Designing a nanobody against an OmpA family protein

The nanobody covers a surface formed by a loop near the start of the target chain and the helices beside it. The target is an OmpA family protein from Bacteroidota, possibly just one domain of it. Nothing here is measured in a lab: the structures are predicted, and each outcome is a computed judgment of the interface.

Target sequence: MAKRIFESGSAAILPASVPELKKALLTLKNNVNMGMEIRGHTDDVGTEKYNLALSEARAKAVYDYLVSGGIEPSRLSYTGMGETQPIADNNTPEGRKQNRRTEFKVIAN

Starting nanobody: QVQLVESGGGLVQAGGSLRLSCAASGFSLSTGNQYWYRQAPGKEREWVAAILGSGSITEYADSVKGRFTISRDNAKNTVYLQMNSLKPEDTAVYYCYVLQIDEYWGQGTQVTVSA

Backbone model:
Amino acid sequence: MAKRIFESGSAAILPASVPELKKALLTLKNNVNMGMEIRGHTDDVGTEKYNLALSEARAKAVYDYLVSGGIEPSRLSYTGMGETQPIADNNTPEGRKQNRRTEFKVIAN
Amino acid sequence: QVQLVESGGGLVQAGGSLRLSCAASGFSLSTGNQYWYRQAPGKEREWVAAILGSGSITEYADSVKGRFTISRDNAKNTVYLQMNSLKPEDTAVYYCYVLQIDEYWGQGTQVTVSA
Repeated sequence: MAKRIFESGSAAILPASVPELKKALLTLKNNVNMGMEIRGHTDDVGTEKYNLALSEARAKAVYDYLVSGGIEPSRLSYTGMGETQPIADNNTPEGRKQNRRTEFKVIAN
Repeated sequence: QVQLVESGGGLVQAGGSLRLSCAASGFSLSTGNQYWYRQAPGKEREWVAAILGSGSITEYADSVKGRFTISRDNAKNTVYLQMNSLKPEDTAVYYCYVLQIDEYWGQGTQVTVSA
């Protein structure tokens, strides 16, 4: 059973993430006027500067996948949010896992 | 048809170096994400290195950081893994993995590091 989306401490995409990425790619292909922002997030382990860079690299990895799949770069943007937008308790392993996430935000039309 | 062919593996003494190659045909590597994975006998396949997008971002597993370097030559449509200061624990089959629309795996190339 797949356990995580990215390798630990890395922007390398796990094979288990491919189904989610393919769904995003198909959505963009089927909606030619849609723009999308890819937002990367971390838990609070590590420095804020490190987590900002890691989250941006993770968002970029997804962006690069979508571009390689044929999506025009002008339809996409990517942003690293670092640890600044938790959705769960960083004091628990389960909360940290939930905070380590990638969001896809529709930004046009 | 898409094809990934790894080469450059072999037997080497600890402290030695090898350079692995992964040549792609049927698509261009220049904008996608490429990875090296390895699998030792009886163990799960583990991530080793990544080169992302235009090649400006490279990442490494902690166990190989400072010793291994991933690179890409877009004119040759080939990804490389330069492996230095090899250790017996680096012994594994090394796989090229490319993620574009779908995932593609090479056949693997054996690296054996003797004490």

Residues are numbered sequentially along each chain, not by an antibody scheme. Each candidate is built from and compared with the baseline, the best design so far. The first baseline is the starting nanobody, which the prediction cannot place on the target with confidence.

1. Is the nanobody predicted to bind better with Y to L at position 35, a CDR1 site with no reliable contacts yet? Result: No, about the same. The binding position stays uncertain, so this says little about what the site needs. The baseline keeps Y35.

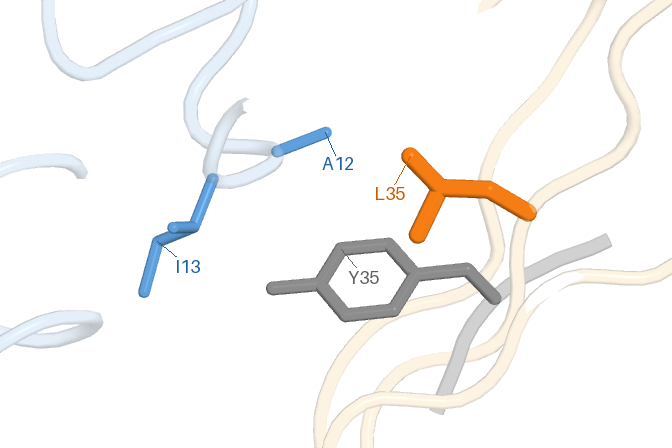
Y to L at position 35 near target A12 and I13, with the old side chain gray, the new one orange and target residues blue. In every panel, a dashed line is a polar contact in that particular model; the description keeps to bonds found in a majority of the models.

2. Gain, loss or no change from I to V at both position 57 (CDR2) and position 101 (CDR3), whose contacts are so far unknown? Result: A predicted gain. Binder V101 makes a backbone hydrogen bond to target Y65 and rests against target G69, while V57 finds no consistent partner. The shorter valine may let CDR3 approach that helix, but neither mutation is tested alone. Both enter the baseline.

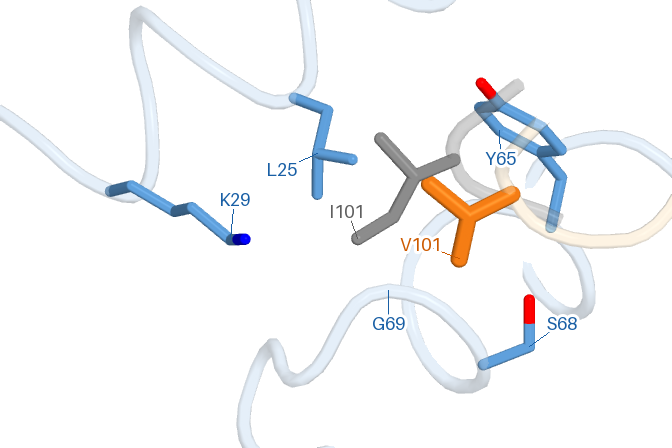
I to V at position 101, with target L25, K29, Y65, S68 and G69.

3. Does Y to G at position 97, where the CDR3 tyrosine lies against target P15, compromise recognition? Result: Yes, predicted recognition is compromised. The nanobody can no longer be placed reliably. Aromatic rings stack well on proline, and glycine probably forfeits that support while loosening the base of CDR3. Y97 stays.

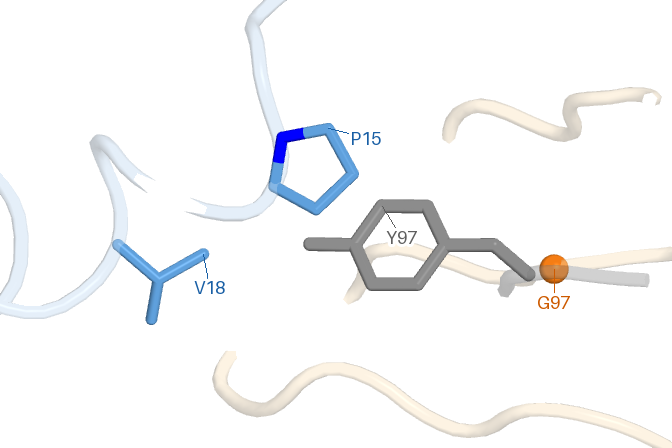
Y to G at position 97, with target P15 and V18.

4. Binder E59, in CDR2, touches target S10 and hydrogen-bonds to it and to the backbone of target A11. With E to Y at position 59, does predicted binding retain, exceed or fall short of the baseline level? Result: It exceeds it by far. Y59 gives up the hydrogen bonds and lies against S10 and A11. A broad ring probably covers these small loop residues well, without the cost of stripping water from a charged group. Y59 joins the baseline.

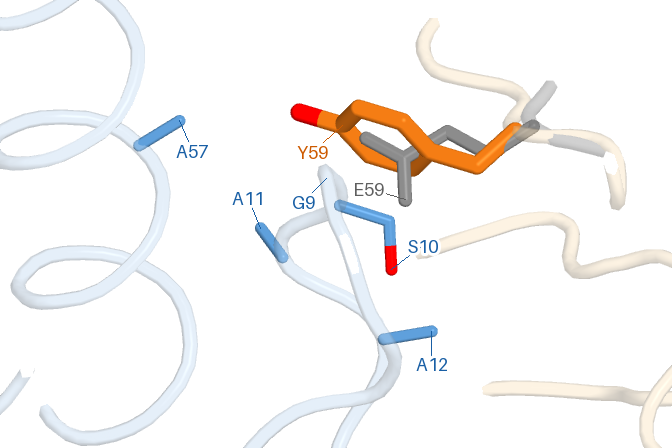
E to Y at position 59, with target G9, S10, A11, A12 and A57.

5. Binder Y59 covers target S10 and A11, and V101 bonds through its backbone to target Y65. Is binding predicted to improve with Y to Q at position 59 and V to S at position 101? Result: No, it is far worse. Q59 reaches only A11, S101 merely grazes target K22, Y65, S68 and G69, and binder Y35 loses its packing against target I13. Both mutations remove nonpolar surface, so either could be responsible. Neither is kept.

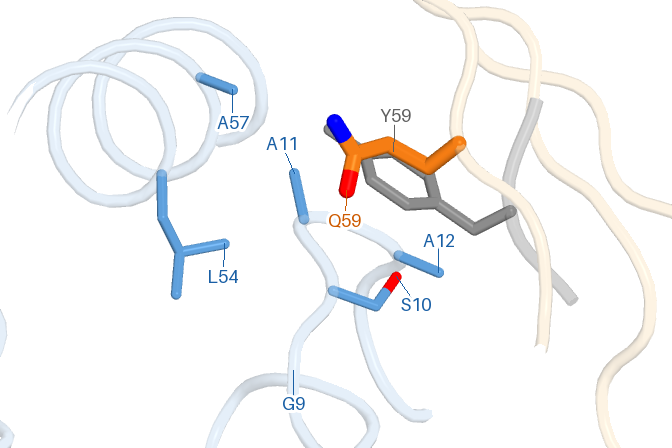
Y to Q at position 59, with target G9, S10, A11, A12, L54 and A57.

6. In CDR3, L99 nestles against target I13, V18 and Y65, and V101 has its backbone bond to Y65. Gain, loss or no change from L to V at position 99 with V to T at position 101? Result: A large predicted loss. No dependable binding position remains. Valine may be too short for the hydrophobic patch, or threonine's hydroxyl may be unwelcome nearby; the pair cannot separate these explanations. The baseline stands.

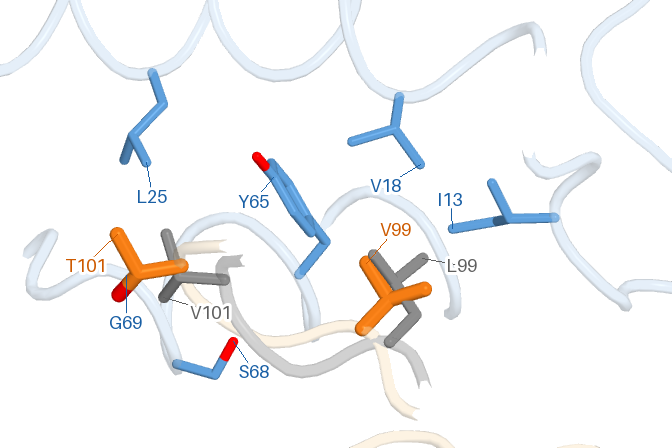
L to V at position 99 and V to T at position 101, with target I13, V18, L25, Y65, S68 and G69.

7. Does Y to M at position 59, replacing the ring over target S10 and A11, compromise recognition? Result: Yes, severely in the prediction. M59 still touches both, but binder Y35, L52 and E103 lose their packing on target I13, A11 and V18, respectively. Hydrophobicity alone seems insufficient, and the rigid ring may steady the wider interface. Y59 remains.

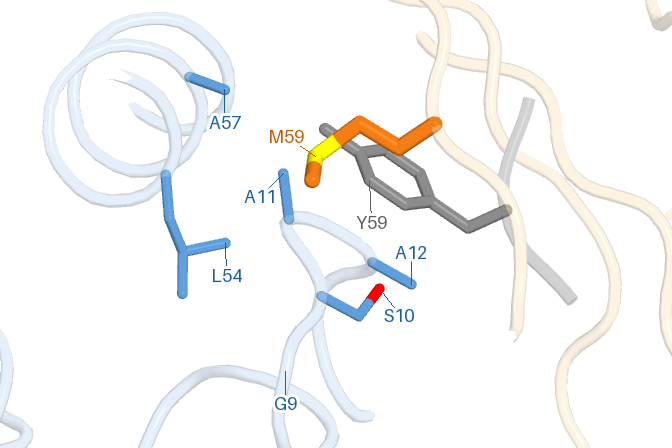
Y to M at position 59, with target G9, S10, A11, A12, L54 and A57.

8. In CDR2, L52 sits against target A11 and A12, and Y59 against S10 and A11. With L to I at position 52 and Y to R at position 59, is the baseline's predicted binding retained, exceeded or missed? Result: The candidate falls far short. Its placement becomes uncertain. A flexible, charged arginine plausibly suits this uncharged stretch poorly, though isoleucine's different branching could contribute. Both mutations are dropped.

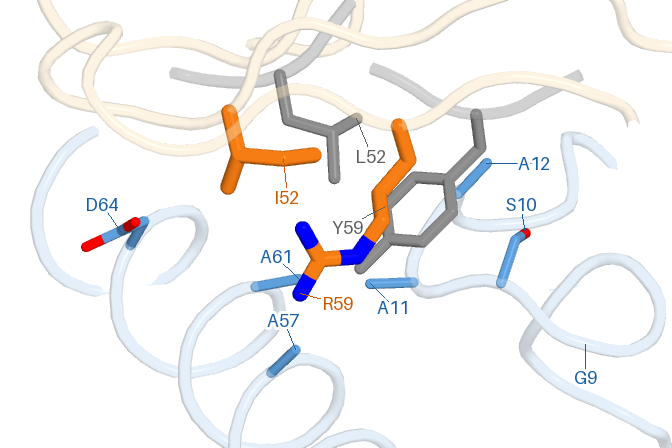
L to I at position 52 and Y to R at position 59, with target G9, S10, A11, A12, A57, A61 and D64.

9. Is the nanobody expected to bind better with Y to S at position 59, the site facing target S10 and A11? Result: No, far worse. The prediction again settles on no clear arrangement. Serine keeps a hydroxyl but is probably too small to cover the loop. The baseline is unchanged.

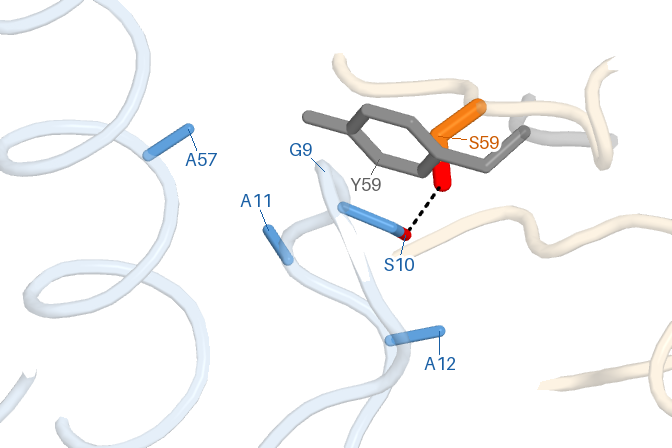
Y to S at position 59, with target G9, S10, A11, A12 and A57.

10. Gain, loss or no change from E to G at position 103, where the CDR3 glutamate leans on target V18? Result: A computed gain. G103 has no lasting contact of its own. Binder V101 now packs against target K22, while binder L99 leaves target Y65. Removing a charge beside hydrophobic V18 may help, as may extra flexibility that lets CDR3 resettle. G103 is carried forward.

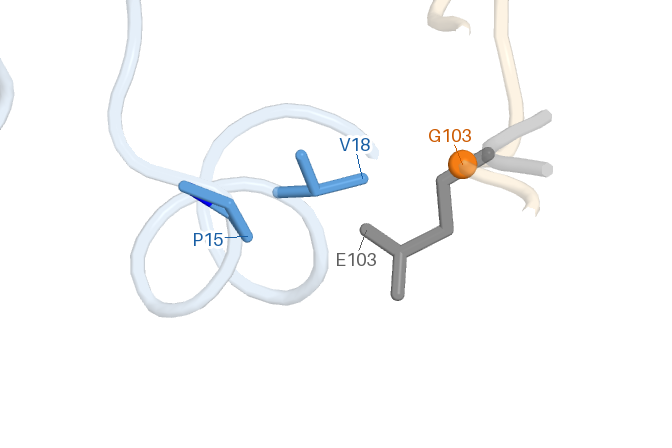
E to G at position 103, with target P15 and V18.

11. Binder S54, in CDR2, has no regular partner, and Q100, in CDR3, only brushes target Y65 and S68. Does S to N at position 54 with Q to L at position 100 compromise recognition? Result: No, predicted recognition is essentially unaffected. N54 stays clear of the target and L100 just skims Y65. Both sites seem too peripheral to matter much, and neither mutation is adopted.

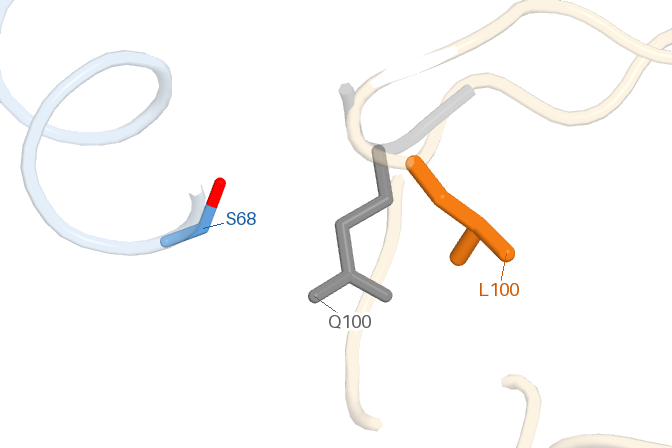
Q to L at position 100, with target S68.

12. With only S to N at position 54, where serine makes no stable contact, does the candidate retain, exceed or fall short of the baseline's predicted binding? Result: It retains it. Asparagine is no more engaged than serine, which suggests that the paired result does not hide two opposing effects. S54 stays.

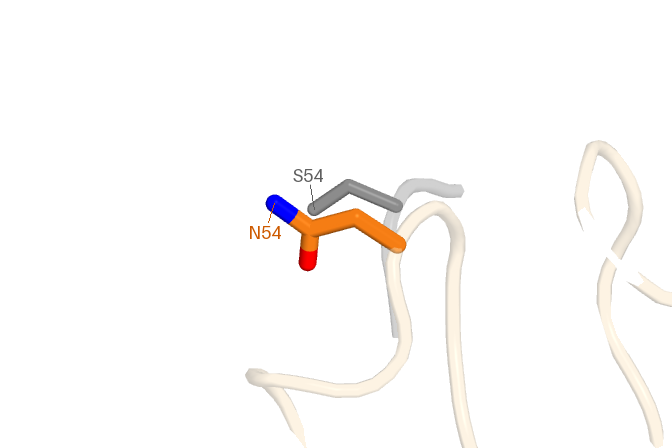
S to N at position 54, with no target residue close enough to draw.

13. Is binding predicted to improve with N to V at position 33, a CDR1 residue with no persistent target contact? Result: No, it is about the same. V33 also stays out of reach, so its nonpolar surface presumably has nothing on the target to cover. The baseline keeps N33.

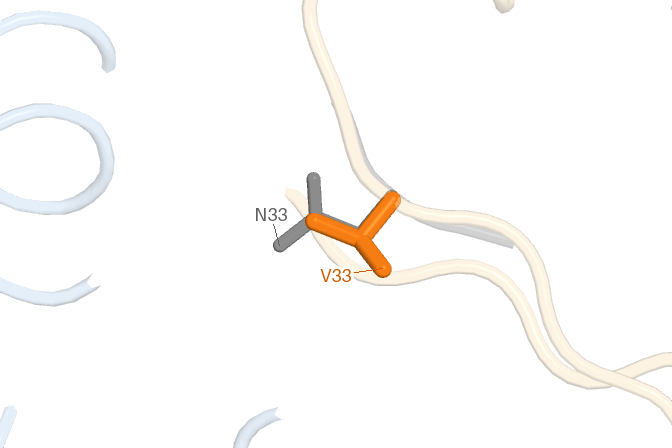
N to V at position 33, with no target residue near enough to show.

14. Gain, loss or no change from Y to S at position 59, over target S10 and A11, now that the baseline carries G103? Result: A predicted loss. This time the nanobody holds a position, and S59 hydrogen-bonds to S10. That bond apparently cannot replace the ring's packing, so Y59 is kept.

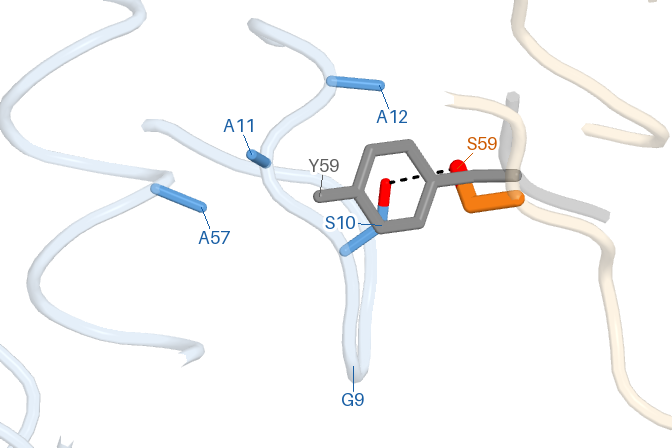
Y to S at position 59, alongside target G9, S10, A11, A12 and A57.

15. Does Y to E at position 59, restoring the original residue where tyrosine covers target S10 and A11, compromise recognition? Result: Yes, predicted recognition suffers greatly. E59 hydrogen-bonds to S10 and the A11 backbone, and touches A11. Binder W47, L99 and Q100 gain packing on target A12, Y65 and S68, respectively, while binder Y37 and L52 lose theirs on target E7 and A12. The new contacts seem not to make up for the missing ring, and Y59 stays.

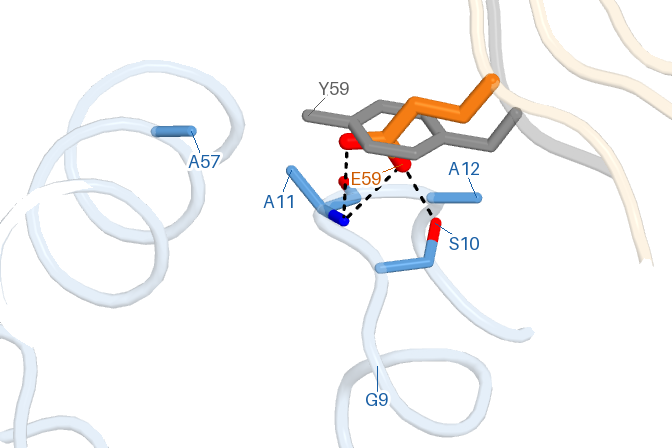
Y to E at position 59, with target G9, S10, A11, A12 and A57.

16. Binder Y35 packs against target A12 and I13 and hydrogen-bonds to the I13 backbone. With Y to F at position 35, does predicted binding retain, exceed or fall short of the baseline level? Result: It falls far short. F35 keeps only A12, which binder W47 now also touches. Phenylalanine lacks just the hydroxyl, so that group probably anchors the ring to I13. Leucine's earlier neutral result is compatible, since that baseline had no settled interface to lose. Y35 is kept.

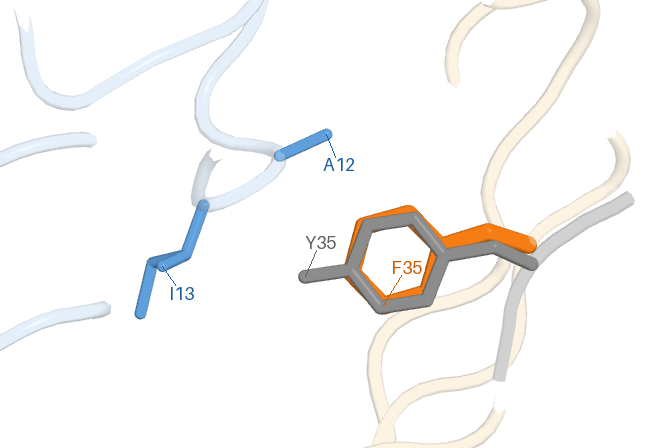
Y to F at position 35, with target A12 and I13.

The best design is candidate 10, which carries I to V at positions 57 and 101, E to Y at position 59 and E to G at position 103. Its interface is modelled with confidence, and its predicted binding is far better than the starting nanobody's.

Final nanobody: QVQLVESGGGLVQAGGSLRLSCAASGFSLSTGNQYWYRQAPGKEREWVAAILGSGSVTYYADSVKGRFTISRDNAKNTVYLQMNSLKPEDTAVYYCYVLQVDGYWGQGTQVTVSA

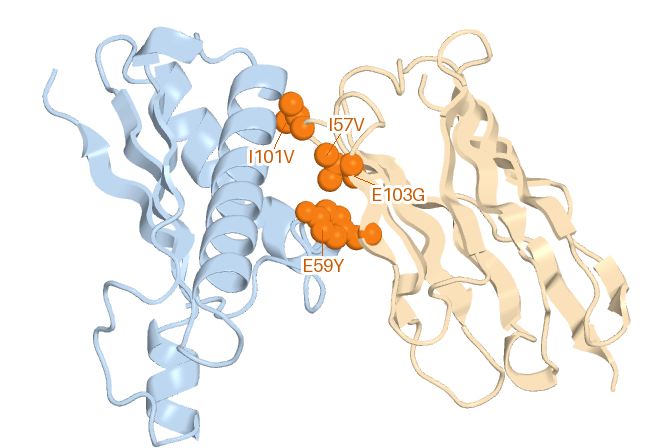
The whole final complex, with the target pale blue, the binder pale orange and side chains that differ from the start as orange spheres.

What does this target want from a binder? Along its loop, the predictions favor tyrosine at binder position 59, covering target S10 and A11, and at position 35, bonding to the backbone of target I13. Binder L52 adds packing on target A11 and A12, framework W47 on E7 and S10, and framework Y37 on E7 and P15, with a hydrogen bond to E7.

On the helices, the predictions favor an aromatic ring at binder position 97 against target P15, which binder W105 also touches. Nonpolar L99 meets target I13 and V18, V101 meets K22 and L25 while bonding through its backbone to Y65, and acidic D102 forms a salt bridge with K22. Positions 52, 99 and 101 are changed only in pairs, and 37, 47, 102 and 105 not at all, so their individual needs are less certain.

The predictions prefer glycine to glutamate at position 103 and are indifferent to the mutations tried at 33, 54 and 100. They argue against removing the ring at 97, dropping the hydroxyl at 35, or giving position 59 a small, flexible or charged side chain, even one that adds hydrogen bonds.